Q: What is the starting design, and how does it sit?

A: It is a nanobody, numbered sequentially rather than by an antibody scheme, against phosphopantetheine adenylyltransferase from Symbiobacterium thermophilum.

Target: MIKAVCPGSFDPVTLGHLDIIERAARTFDEVVVAVLTNPRKEPLFTVEERLEMLREATKHIPNVSVAAADGLLVDFARQQGCRVIVKGLRPIQDFEYEWQMGAVNRQLDGNIETCFLMSRIEYAHLSSSIVRELAYFGRPTEGLVPPFTARRLREKFAKTQP

Starting binder: QVQLQESGGGLVQAGGSLRLSCAASGTLFGIDSTGWYRQAPGKERELVASIYSFGLTLYADSVKGRFTISRDNAKNTVYLQMNSLKPEDTAVYYCAVRKMVDLFFDDDYDYWGQGTQVTVSS

Structure prediction before any mutation:
Amino acid sequence: MIKAVCPGSFDPVTLGHLDIIERAARTFDEVVVAVLTNPRKEPLFTVEERLEMLREATKHIPNVSVAAADGLLVDFARQQGCRVIVKGLRPIQDFEYEWQMGAVNRQLDGNIETCFLMSRIEYAHLSSSIVRELAYFGRPTEGLVPPFTARRLREKFAKTQP
Amino acid sequence: QVQLQESGGGLVQAGGSLRLSCAASGTLFGIDSTGWYRQAPGKERELVASIYSFGLTLYADSVKGRFTISRDNAKNTVYLQMNSLKPEDTAVYYCAVRKMVDLFFDDDYDYWGQGTQVTVSS
């Protein structure tokens, strides 16, 4: 039995994230989707809002669970019984940064490996940052995020528009 | 590390035009977008226009139709062409790049220029 954690801020979850989560669920016996906070940024959605959107997006995948984590990713992974951290890799990502983060995590807990799944080409430029920016400017996000998430984005910015 | 050099600001009469330039140097791999922001005295900094690595452009409603963002990849320079300028466009204009390094953690870094003053007289 191999249990994996799929970590991220998911602010919000995108179809690129969901693709990786689904493929991880087909590859590993169990997958925990872990919501972490980026300390360098103010999130658009609260942790609870992000958990709701993730649960809705993954409700059709029986071996996926969703949880919030704080502190070090490797400590959360150990607590969950995960031996693998799964992330997506895009062509434009700074691979050196991802290698360094994987090396640090392994130094902190040598029993945890980082695995990358190659992102589909159609999601190569899709990120939560782009989605948030498009939504802020009133652009549709359908086709970029799950339908429930698109509705939440419209609601979030409808309250802040003048 | 990314260094940004802005130029092209100045004083112009209402109805006039200016072209701002933002030249980027350093480690440029992984830049997701380049944006122009502005901050008038006593106001918050606001996004004016963005251009993404894949070519999509966005504009604030207040400048749509008057401003055009464009990119010269050979020079690593992003331009903001500002036409039909109004006194309300008076602000310090900042160039910023966003460098995305982690898709799942949404880990990006913003690099900012020092700003260039644009003053539109009535």

All structures and outcomes here are computed predictions, and real binding may differ. The binder's CDR3 reaches into a pocket, placing F104 against target C6, P7, F10, H17, I20 and G88, while nearby aspartates pair with basic target residues. CDR2 lies along the target helix bearing I130, E133, L134 and F137.

Q: What does F29->A/F105->K/D107->G do?

A: The mutant is predicted to be neutral, so the parent stays. In CDR1, A29 gives up packing on target Q93. In CDR3, K105 trades contacts with target G8, S9 and L36 for a hydrogen bond to Y97, and G107 loses a salt bridge to target R40. New contacts, including binder K99 pairing with target D94, may compensate.

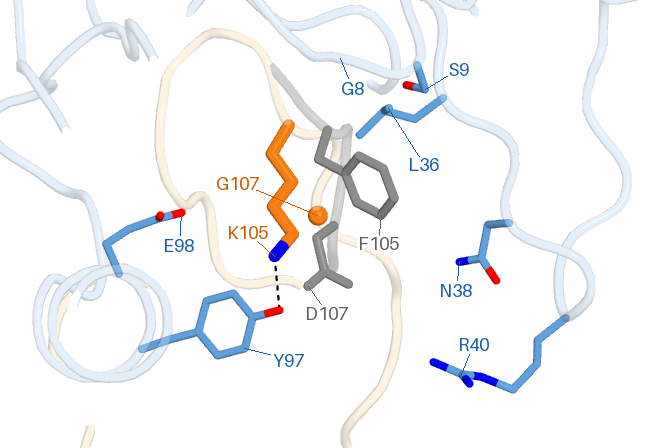
F105->K/D107->G near target L36, R40 and Y97, with old side chains gray, new ones orange and target residues blue. These views use one predicted model apiece and draw its polar contacts as dashes; the description keeps to bonds found in a majority of the models.

Q: And L56->F/L58->R/D102->M?

A: It ranks far worse. In the parent, the CDR2 leucines cover target L134, F137 and R139, and D102 pairs with target K87. The mutant has no reliable placement, so its contacts cannot show which change is responsible.

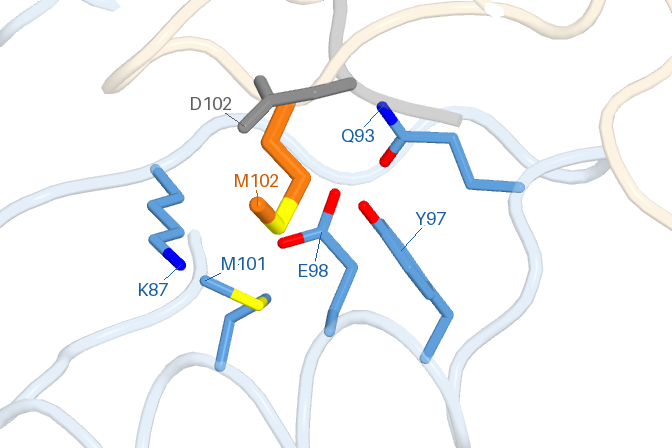
D102->M with target K87, Y97 and E98.

Q: How does L56->E/V101->R fare?

A: This is a better predicted binder and becomes the parent. E56 leaves target L134 for a salt bridge with R139. In CDR3, R101 keeps the valine's packing on target Y97, adding a salt bridge to D94 and a backbone hydrogen bond to Q93. Both changes match a target charge, and either could account for the gain.

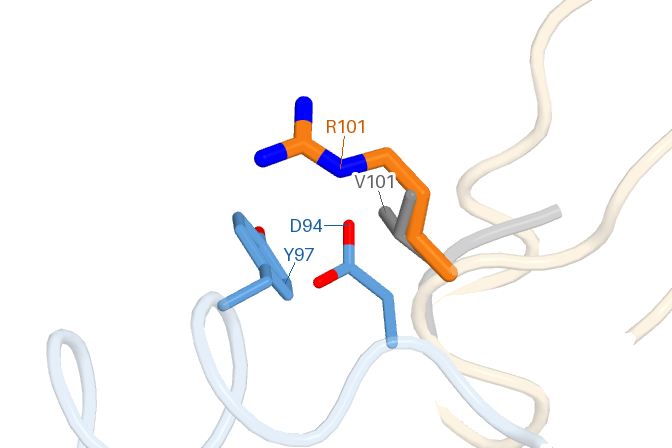
V101->R beside target D94 and Y97.

Q: What about G30->N?

A: The calculation is indifferent, and the glycine stays. This CDR1 position swaps a backbone hydrogen bond to target R90 for a side-chain one to the backbone of target I92, plausibly an even exchange.

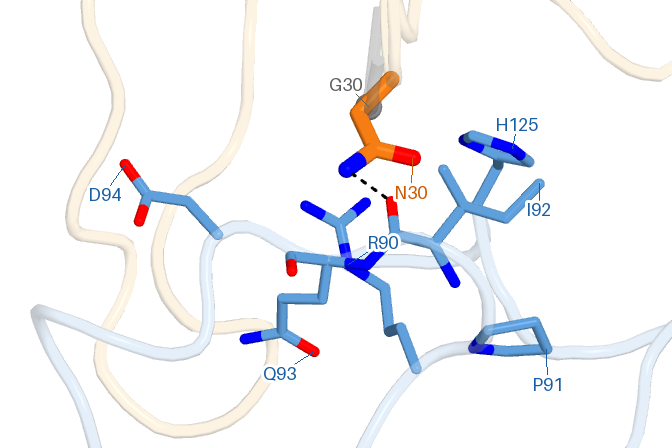
G30->N near target R90 and I92.

Q: What happens with D102->G?

A: It is predicted to be deleterious. Glycine makes a backbone hydrogen bond to target R90 and removes a negative charge near E98, but forfeits the salt bridge to K87. Neighboring binder residues L103 and F105 also lose contacts, so in this parent the cost may spread along the loop.

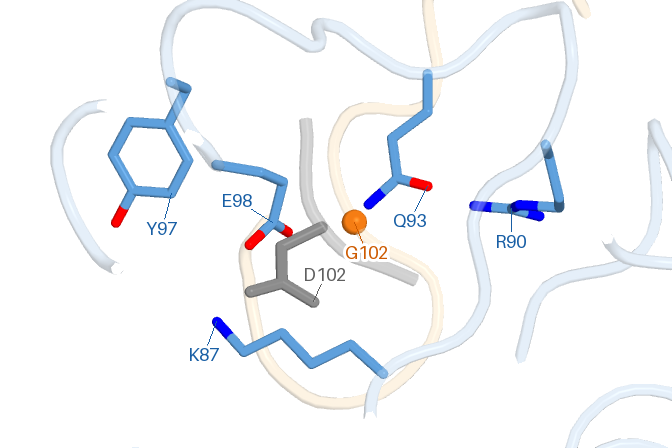
D102->G among target K87, R90 and E98.

Q: And M100->I?

A: The calculation favors it, and it is carried forward. Like the methionine, this CDR3 isoleucine touches target S127 and bonds through its backbone to R90, but it also packs on I130. A branched, less flexible side chain may fit that hydrophobic surface more snugly.

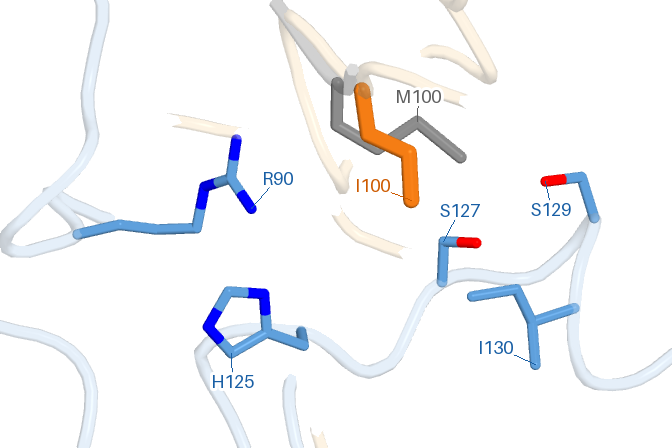
M100->I with target R90, S127 and I130.

Q: What comes of F105->E/D107->S?

A: It is a far poorer predicted binder. E105 abandons the ring's packing on target P7, G8 and L36 and sits near the like-charged E98. S107 gains a backbone hydrogen bond to target S129, where the aspartate only grazed Y97. Several CDR1 and CDR2 contacts also disappear. Repulsion may contribute, but neither change is isolated.

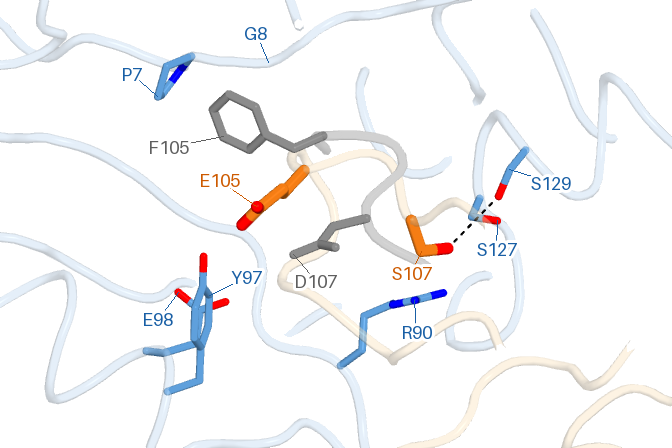
F105->E/D107->S near target P7, G8, E98 and S129.

Q: How does D32->E compare with the parent?

A: It is far inferior by the score. The CDR1 glutamate keeps the salt bridge to target R90, but replaces a hydrogen bond to H125 with packing on H125 and I130. The longer side chain may fit poorly here, though the contacts hardly explain so large a drop.

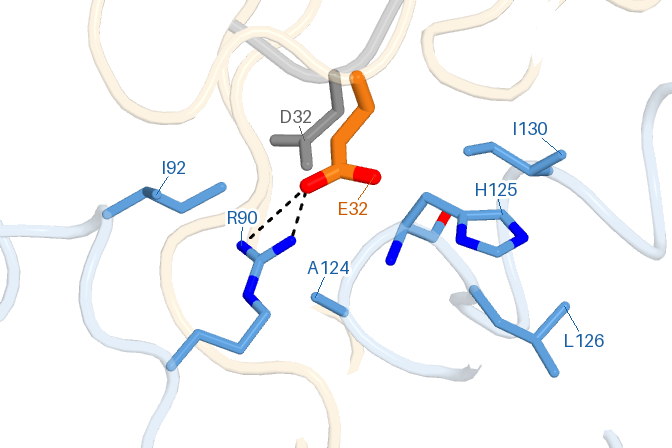
D32->E beside target R90, H125 and I130.

Q: What about Y52->W/E56->L/D107->S?

A: This mutant ranks better, and all three changes enter the parent. In CDR2, W52 keeps the tyrosine's hydrogen bond to target E133, and its larger ring packs on S129, I130 and E133. Position 56 returns to leucine, exchanging the salt bridge with target R139 for packing on I130. S107 again bonds through its backbone to target S129. Fuller coverage of the helix may explain the gain, and the serine is evidently not harmful in every setting.

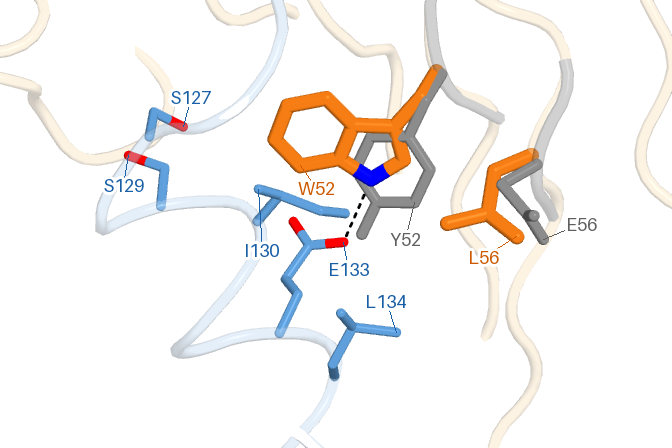
Y52->W/E56->L by target S129, I130 and E133, with the old binder laid onto the new pose.

Q: And F54->W/L103->F/D106->S?

A: Together they are predicted to be neutral and are not kept. W54 covers target H125 and I130 just as the phenylalanine does. F103 reaches further into the pocket, to target G16, I20 and G88. S106 turns the salt bridge with target R132 into a hydrogen bond. Extra packing may offset the lost charge pair.

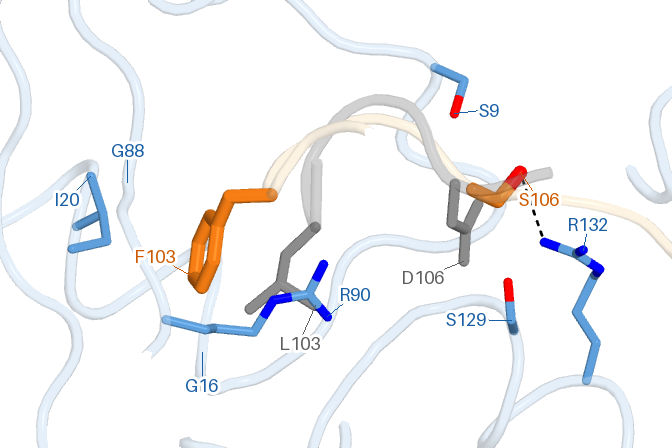
L103->F/D106->S among target G16, I20, G88 and R132.

Q: What does L58->F/F104->T do?

A: The calculation strongly disfavors it. F58 stays on the target helix, gaining I130 and losing R139. T104 keeps a backbone bond to target S9 and touches P7 and G8, but loses the ring's packing on C6, F10, H17, I20 and G88. An underfilled pocket is the likelier cause, although the changes come together.

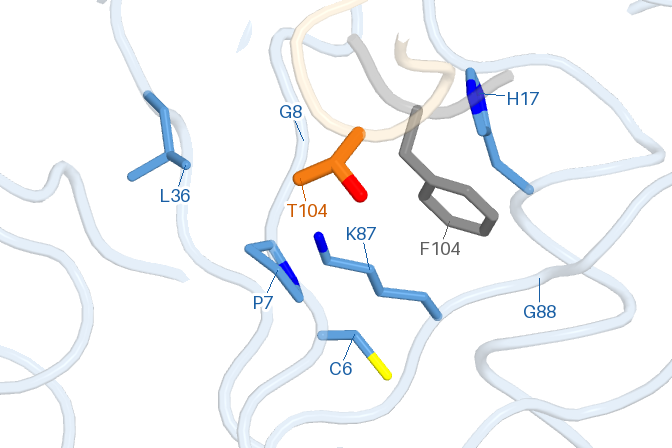
F104->T with target C6, P7, G8, H17 and G88.

Q: How does G30->N/D102->G turn out?

A: It ranks level with the parent, which stays. N30 only brushes target Q93. G102 again trades the salt bridge with target K87 for a backbone bond to R90, but now binder L103 gains packing on target H17 and G88. The value of D102 seems to depend on its surroundings.

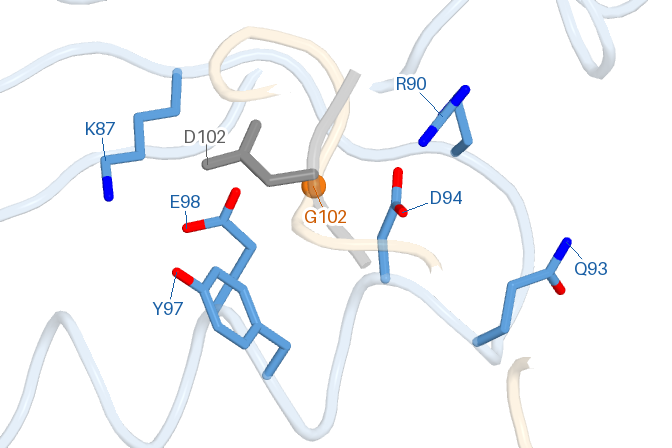
D102->G near target K87, R90 and E98.

Q: And G30->N/F105->E?

A: The predicted effect is neutral, and neither change is adopted. N30 skims target I92 and D94, while E105 gives up target P7, G8 and L36 and finds no lasting partner. This time it is not close to target E98, which may be why the glutamate is tolerated.

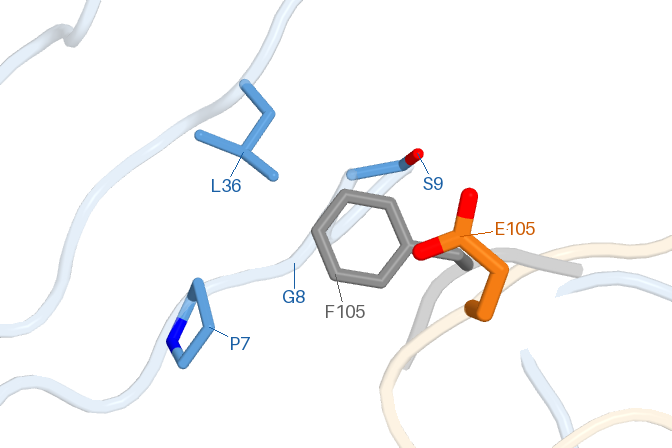
F105->E by target P7, G8 and L36.

Q: What happens with D106->L?

A: The mutant is inferior by the score. The aspartate hydrogen-bonds to target S128 and S129 and pairs with R132. Leucine can do neither with its side chain, and rests on target S9, D11 and K41. Since serine is tolerated in a combined mutant, this site probably wants hydrogen bonding more than charge itself.

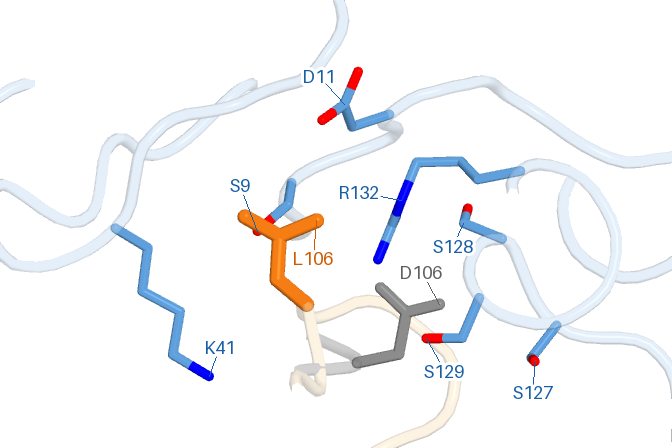
D106->L among target D11, K41, S128, S129 and R132.

Q: What about F105->I?

A: It is neither favored nor disfavored, so the phenylalanine remains. Isoleucine keeps contact with target L36 but not P7 or G8, suggesting that the ring's extra packing adds little.

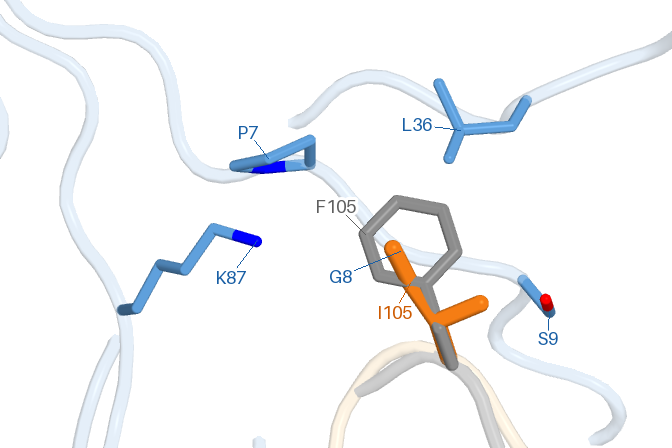
F105->I beside target P7, G8 and L36.

Q: And L58->E?

A: It is a poorer predicted binder. Glutamate gains a salt bridge to target R139 and still touches L134 and F137, but loses contact with E133, and binder A60 comes off target F137. The charge pair probably fails to repay placing a carboxylate on a hydrophobic patch.

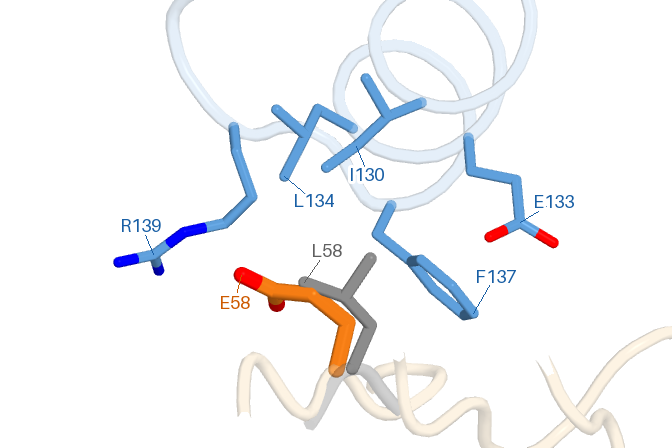
L58->E with target E133, L134, F137 and R139.

Q: Which design is best overall?

A: The one carrying Y52->W/M100->I/V101->R/D107->S, with position 56 back at leucine. It ranks far better than the start, and its predicted interface is moderately confident.

Final binder: QVQLQESGGGLVQAGGSLRLSCAASGTLFGIDSTGWYRQAPGKERELVASIWSFGLTLYADSVKGRFTISRDNAKNTVYLQMNSLKPEDTAVYYCAVRKIRDLFFDSDYDYWGQGTQVTVSS

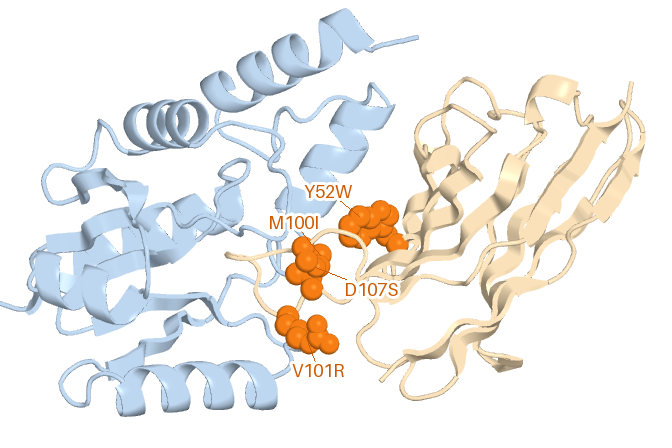
The whole final complex, target pale blue and binder pale orange, with side chains that differ from the start as orange spheres.

Q: What does this target want from a binder?

A: The predictions favor a filled pocket and a well-covered helix. For the pocket, that means a large hydrophobic side chain like binder F104 against target F10, H17 and I20. Along target I130 to F137, it means leucine at binder 58 and isoleucine at 100, with W52 and R98 engaging target E133. The best design also has L56 on that helix and R101 against target Y97, although the gains from 52, 56, 101 and 107 appear only in combinations.

Among the polar positions, the predictions favor the short aspartate at binder 32 beside target R90, and a hydrogen-bonding residue at 106 facing target S129 and R132. Keeping D102 next to target K87 is the safer choice, while binder positions 30 and 105 are more forgiving.

They argue against lengthening 32, putting charge at 58 or making 106 hydrophobic. With less certainty, they also disfavor shrinking 104 and letting an acid at 105 approach target E98.